# Swap by swap: a minibinder for an XRE family regulator

The target, a bacterial transcriptional regulator of the XRE family: MARTVKRKSLGQRLRRLREERGMSLETLANETGQARDYLEKIEKDEAIPPVAVLLTLGRALEVDSGELLKDDETAEAAERRAQAVRTRTDHYSYRVLTPEALHKHLKGFRVVIEPASDLDGPGYQHEGEEFVYVLAGEVRITVGNNVNDLKPGDSLHFNSGVIHTLRNTGDQTCELIVVLYTP

The starting minibinder, 93 residues long: SEEEEEELEDELFVELLEEEGPEFDPDFQKFLNLFFEIIEMVENGESAEDIQKKLDELKELMRDSLNFFVIQFYGELRWIVLRAAKRKGINVQ

This is the structural model for those sequences.
């Protein structure tokens, strides 16, 4: 995938914390016993620091270890998010019901959700309104903290600007009509 | 801090969406590439007016799409931009 934009990295985050505290690389080197050039490489993502160095950096920068140095928590969070994205995309398929709605505000879809999702993903959230009608199977639609369990023939209308999820809670394929209004 | 945790969570979400999302869908990839362009503009401290124009283009790209996942992820990506802009003191909608 071709990209021109770089996301913030651990190195970029460490640099930001250092600069917020008014510390030069030389000062940080003196505080940590690390070579200045090595620290610069870490900040530029040209070196991968071991955990012991990260802990030393955290102490020198006076940051909570929970905010900076949670490799296990970061890896676990990344795995949960990866599983959630796979769940939201691998088990879901759709067909456009309103092909002439290109450039329009209201778009209809037939959405199919396969059973056996063990993980809640990050929620969907988009300005507008959403309407769901259950054609087959069972679905749990969570809107914020409100849980709605729907069966065939049930429907739900909600503010899609509130974070929401759709999860197949049954053993059968779930089929929905989903209408999205985007202002 | 809460702001630093928020930023990390946003960064991890975007990284995983790029790696594990609907990668073989050209409409989604075009949409995601525009999002990354906007994030770069925010990180470079470009003007709120220029960033807002690109945010408006992102919305129009979503409206011009019949891709379910483009619409579904638009709100999350927009909020990631808004949070990043706020951290830079840039006012966009």
């Amino acid at each position: 995938m071709a990209r021109t934009v770089k996301r913030k990295s651990l190195g970029q985050r460490l640099r930001r914390l250092r600069e917020e505290r008014g510390m030069s690389l030389e000062t940080l080197a003196n505080e940590t016993g690390q070579a200045r050039d090595y620290l610069e490489k870490i900040e530029k993502d040209e070196a991968i620091p071991p955990v012991a160095v990260l802990l030393t950096l955290g102490r020198a920068l006076e940051v909570d270890s929970g905010e900076l140095l949670k490799d296990d928590e970061t890896a676990e969070a990344a795995e949960r998010r990866a599983q959630a994205v796979r769940t939201r995309t691998d088990h879901y398929s759709y067909r456009v019901l309103t092909p002439e709605a290109l450039h329009k505000h209201l778009k209809g879809f037939r959405v199919v959700i396969e059973p056996a999702s063990d993980l809640d993903g990050p929620g969907y959230q988009h300005e507008g309104e959403e309407f769901v009608y259950v054609l087959a199977g069972e679905v749990r639609i969570t809107v914020g903290n409100n849980v709605n369990d729907l069966k065939p023939g049930d429907s739900l209308h909600f503010n899609s600007g509130v974070i929401h999820t759709l999860r197949n809670t049954g053993d059968q394929t779930c089929e929905l009509i989903v209408v999205l209004y985007t202002p | 801090s809460e702001e630093e945790e928020e930023e990390l969570e946003d960064e991890l979400f975007v990284e995983l969406l790029e790696e594990e999302g609907p990668e073989f869908d050209p409409d989604f990839q075009k949409f995601l590439n525009l999002f990354f362009e906007i994030i770069e503009m925010v990180e470079n401290g470009e003007s709120a007016e220029d960033i807002q124009k690109k945010l408006d283009e992102l919305k129009e790209l979503m409206r011009d799409s019949l891709n379910f996942f483009v619409i579904q992820f638009y709100g999350e990506l927009r909020w990631i931009v808004l949070r990043a802009a706020k951290r830079k003191g840039i006012n966009v909608q």

At the outset, the binder's first helix lies against the target helix bearing A82 and V85. Its fourth helix meets a largely hydrophobic strand surface, including target Y94, F109 and L180, and the target loop from Y124 to H126. Its third helix and the loop after it reach target L102 and H103.

All structures and binding changes here are computed predictions, not measurements. Each variant is built on the best design so far and compared with it.

## N67Y+G75S

Q: With N67Y+G75S, would the binder hold the target more firmly?

A: No, less firmly, the prediction says. Binder loop residue N67 only grazes target Y94, while G75 in helix 4 shares a backbone hydrogen bond with target Q125. Serine may crowd that close approach, but the variant cannot be placed reliably.

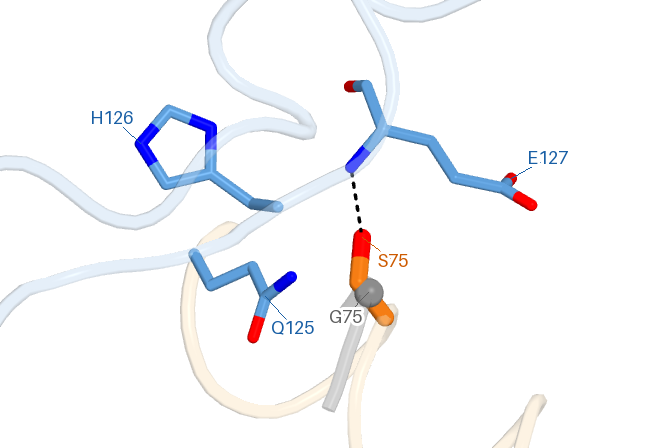
G75S near target Q125, H126 and E127, with the old side chain gray, the new one orange and target residues blue. In every panel, a dashed line is a polar contact in that particular model; the text counts only contacts that most of the models share.

## E7R+E9Q+R63L

Q: True or false: E7R+E9Q+R63L strengthens binding.

A: False; predicted binding is essentially unchanged, so the starting design stays. Neither new helix 1 residue makes a lasting contact. Although the binder shifts, its L63 keeps arginine's backbone hydrogen bonds to target H103 and K107, and trades a bond to P183 for packing on H105.

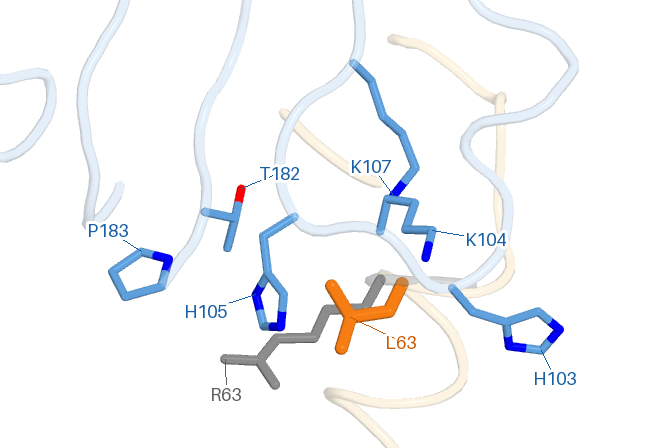
R63L beside target H103, H105, K107 and P183.

## E7V+L66A+F69P

Q: Does E7V+L66A+F69P leave binding increased, decreased or unchanged?

A: Decreased, in a prediction with no dependable placement. Binder E7 has no steady partner, but L66 rests on target V96, P99, L102 and K107, and F69 on target T89, Y92 and Y94. Alanine probably sacrifices packing, and proline may also disturb helix 4.

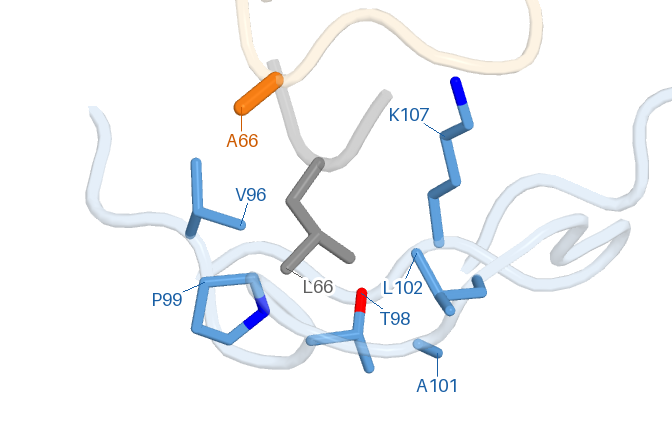
L66A among target V96, P99, L102 and K107.

## M62H+R63E+F68Q

Q: True or false: M62H+R63E+F68Q would outperform the best design so far.

A: False, it is predicted to underperform. Binder M62 and R63 originally touch target T182 and P183, while F68 covers target Y94, F109, V111, V178 and L180. Polar glutamine plausibly suits that greasy patch poorly, though the new contacts are uncertain.

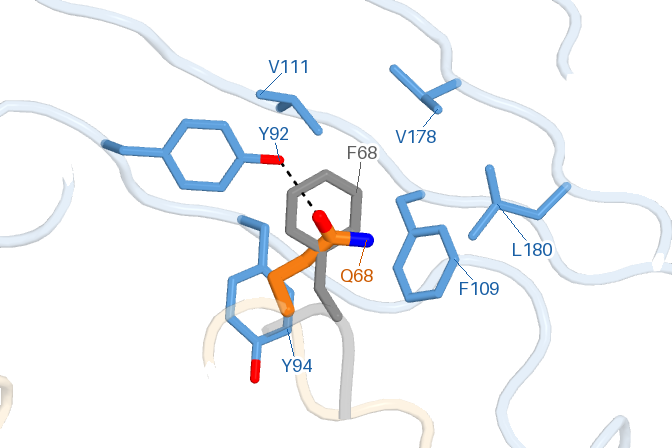
F68Q facing target Y94, F109, V111 and L180.

## E15Q+L16R

Q: Would you expect E15Q+L16R to destabilise the complex?

A: No, predicted stability stays about the same, and neither swap is kept. Binder position 15 remains unengaged. R16 retains leucine's contact with target A82 and adds a salt bridge to E79, perhaps offset by repulsion from target R86.

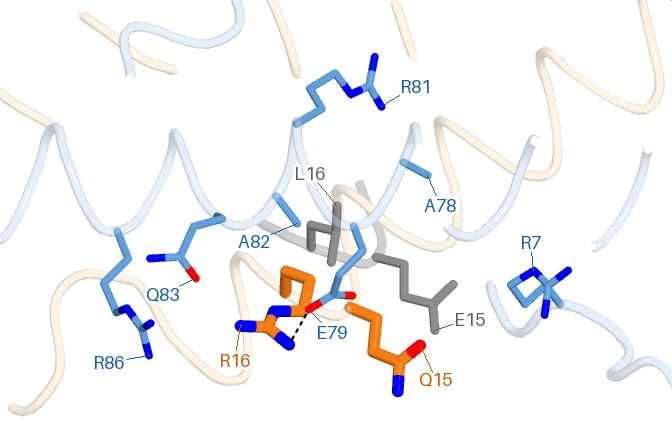
E15Q+L16R near target E79, A82 and R86.

## E15L+F36W+N67T

Q: Would E15L+F36W+N67T give the binder a firmer hold?

A: No, the modelled hold is weaker, with no trustworthy arrangement. Binder E15 and F36 have no steady target partners beforehand, and N67 only brushes target Y94, so the contacts do not explain the loss.

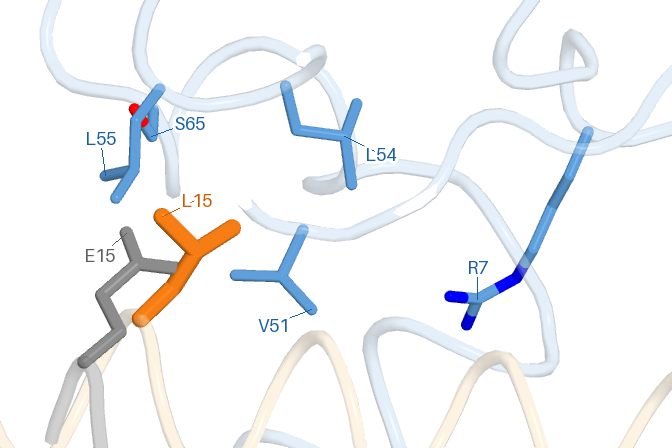
E15L with target R7, V51, L54 and L55.

## L8E+L66I

Q: True or false: L8E+L66I strengthens binding.

A: True, predicted binding improves, and both swaps carry forward. Binder E8 gains contact with target T74, despite the like charge of target D71 nearby. I66 keeps only target V96 and L102. As the binder shifts, its E9 forms a salt bridge with target R81 and its L12 meets A75, so better seating of helix 1 may explain the gain.

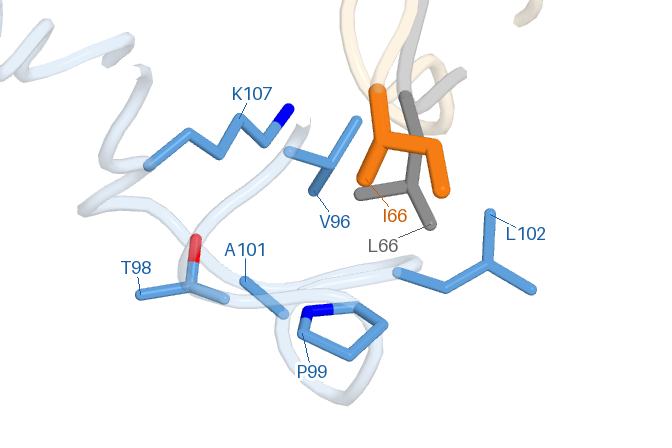
L66I beside target V96, P99 and L102.

## M62Q+F68L

Q: Is binding increased, decreased or unchanged by M62Q+F68L?

A: Decreased, by prediction. Binder M62 only skims target K107, whereas F68 spans the hydrophobic strand patch. A smaller leucine might cover it less well, but without a reliable structure neither swap can take the blame.

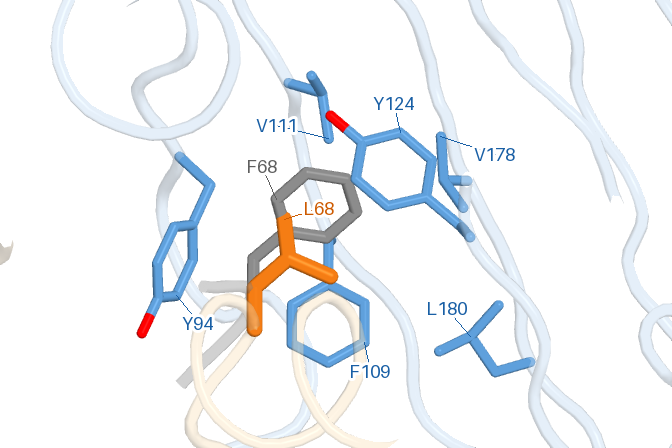
F68L against target Y94, F109, V111 and V178.

## E9F+F13L+G75S

Q: True or false: E9F+F13L+G75S would outperform the best design so far.

A: False, it is predicted to do far worse, and its position is unresolved. E9F removes the charge that pairs with target R81. F13L takes away a ring lying on target R81, A82 and V85, and G75S may again crowd target Q125.

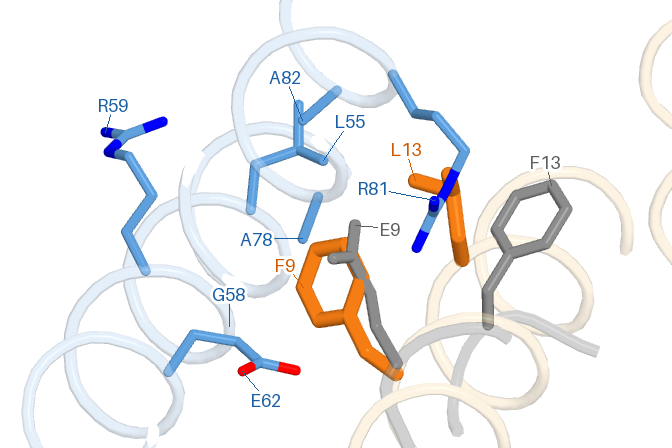
E9F+F13L near target L55, R59, A78 and R81, with the old binder laid onto the new pose.

## L12W+Q72Y

Q: Would you expect L12W+Q72Y to destabilise the complex?

A: Yes, the complex is predicted to be less stable. Binder L12 nestles against target R7, T74, A75 and A78, while Q72 hydrogen bonds to target Q125 and H126. Bulky rings may not fit these spots, though no clear structure emerges.

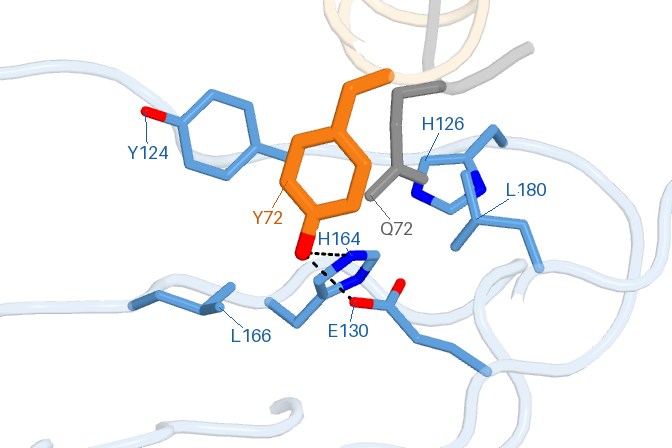
Q72Y among target Y124, H126, E130 and H164.

## F24S+F68Y

Q: With F24S+F68Y, would the binder hold on more firmly?

A: No, the computed hold is looser and the geometry uncertain. F24S removes a loop ring that leans on target T89, and F68Y brings a hydroxyl to the strand patch. Either could be responsible.

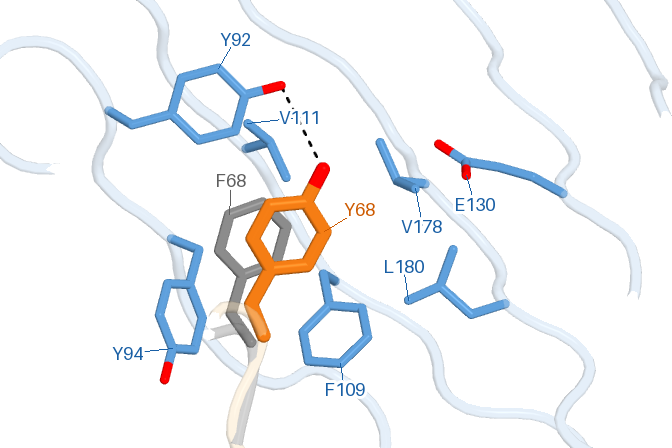
F68Y near target Y94, F109 and L180, with the old binder laid onto the new pose.

## E43K+I66L+W79Y

Q: True or false: E43K+I66L+W79Y strengthens binding.

A: True, predicted binding improves greatly, and all three swaps stay. Restored L66 regains target P99 and K107, suggesting that leucine's shape fits here better than isoleucine's. In helix 4, Y79 settles on target Q125, which tryptophan hardly reaches; binder position 43 stays unengaged. Elsewhere, binder E8 pairs with target R13, and Q72 adds hydrogen bonds to target E130 and H164. No swap can be credited alone.

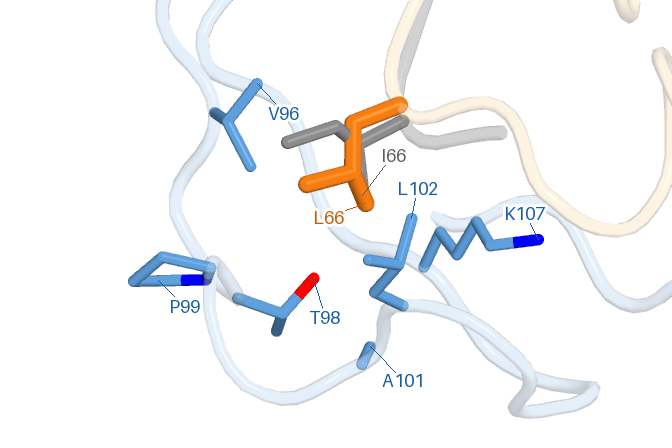
I66L among target V96, P99, L102 and K107.

## L17P+Q72S+G75A

Q: Does L17P+Q72S+G75A leave binding increased, decreased or unchanged?

A: Sharply decreased, in the prediction. Proline loses L17's contacts with target V85 and R86 and may distort helix 1. Serine seems too short for Q72's bonds to target H126, E130 and H164, and alanine loses G75's backbone bond to target Q125. The whole binder shifts.

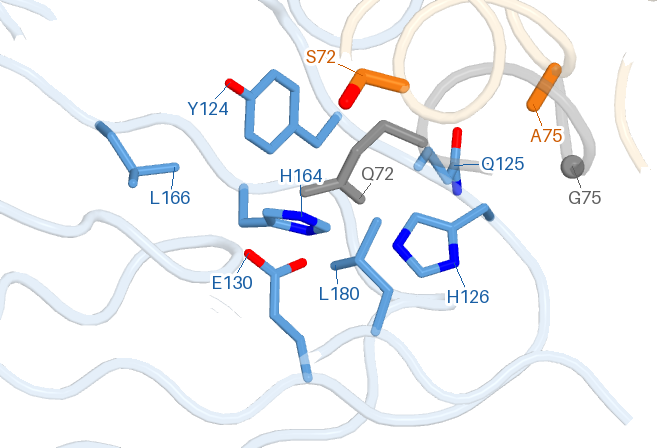
Q72S+G75A beside target Q125, H126, E130 and H164.

## F13I+G21E

Q: True or false: F13I+G21E would outperform the best design so far.

A: False, it is expected to fall far short. Binder I13 touches target A78 and R81 but loses A82 and V85, perhaps lacking the ring's reach. E21 finds no steady partner, and the binder loop may miss glycine's flexibility.

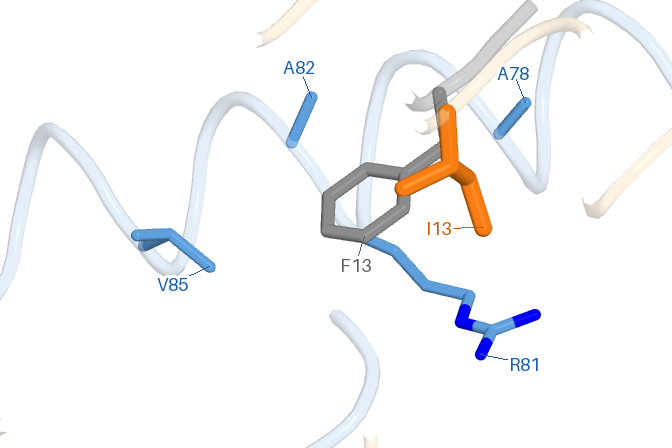
F13I against target A78, R81, A82 and V85.

## F13E+L66D+R83Y

Q: Would you expect F13E+L66D+R83Y to destabilise the complex?

A: Yes, modelled stability falls. Binder E13 loses the ring's packing and D66 retains only target V96, probably because charges suit these largely nonpolar spots poorly. In the shifted complex, binder Y83 trades arginine's like-charge neighbour, target R81, for contacts including target V51, L55 and L69, apparently without compensating.

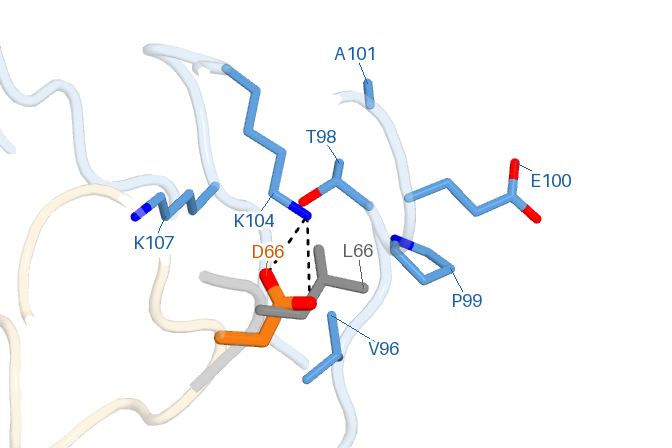
L66D near target V96, P99 and K107.

## F68L+Y74L

Q: Would F68L+Y74L give the binder a firmer hold?

A: Yes, a firmer hold is predicted, and both swaps are kept. Binder L68 gives up target V111 and V178, keeps Y94, F109 and L180, and gains a backbone bond to Y94. Y74L removes a faint touch on target Q125, while binder P22 and F36 gain packing elsewhere. These contacts do not clearly explain the gain, and the earlier loss with M62Q+F68L suggests that context matters.

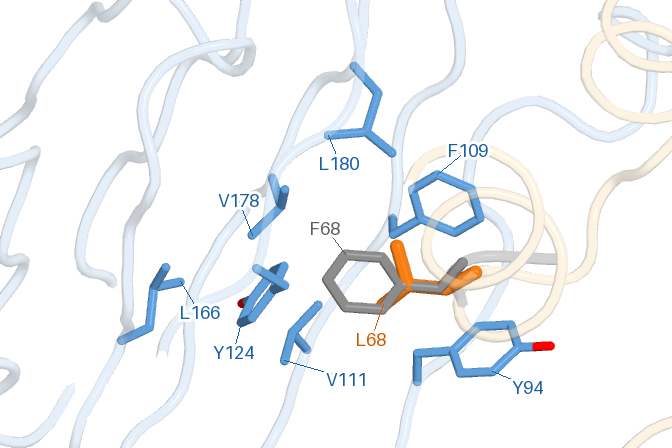
F68L facing target Y94, F109 and L180.

## M62Q+L68Y+Y79F

Q: True or false: M62Q+L68Y+Y79F strengthens binding.

A: True, computed binding improves, and the swaps are adopted. Binder Q62 stays on target T182, Y68 recovers target V111 and V178, and F79 extends beyond target Q125 and H126 to E127 and G161. Broader packing plausibly helps, although Q62 and Y68 each appear in an earlier losing combination.

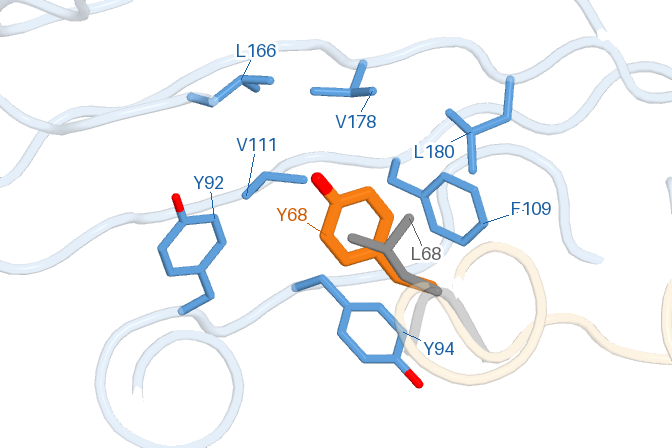
L68Y among target Y94, F109, V111 and V178.

## The final design

The best design overall, predicted to bind far better than the start, carries L8E+E43K+M62Q+F68Y+Y74L+W79F: SEEEEEEEEDELFVELLEEEGPEFDPDFQKFLNLFFEIIEMVKNGESAEDIQKKLDELKELQRDSLNYFVIQFLGELRFIVLRAAKRKGINVQ

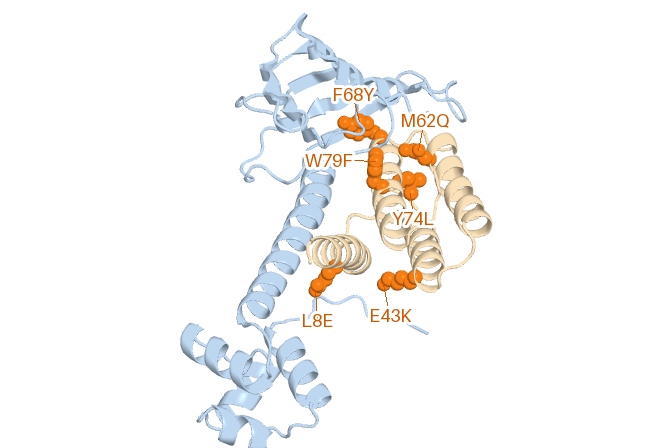
The final complex, with the target pale blue, the binder pale orange and side chains that differ from the start as orange spheres.

## What this target wants

Because the swaps come in groups, these preferences are inferences. Along the target helix, the predictions favor nonpolar binder residues L12, F13 and L17, with acidic E9 facing target R81.

On the target strands and adjoining loop, they favor leucine at binder position 66, a retained F69, and a sizeable hydrophobic or aromatic residue at 68, where phenylalanine, leucine and tyrosine each serve in some setting. Around target Y124 to E127, they favor binder Q72 for hydrogen bonds, tiny G75, and a single aromatic ring at 79.

They disfavor combinations that shrink or charge binder positions 13 and 66, put glutamine at 68, replace Q72, enlarge G75 or bring proline into an interface helix.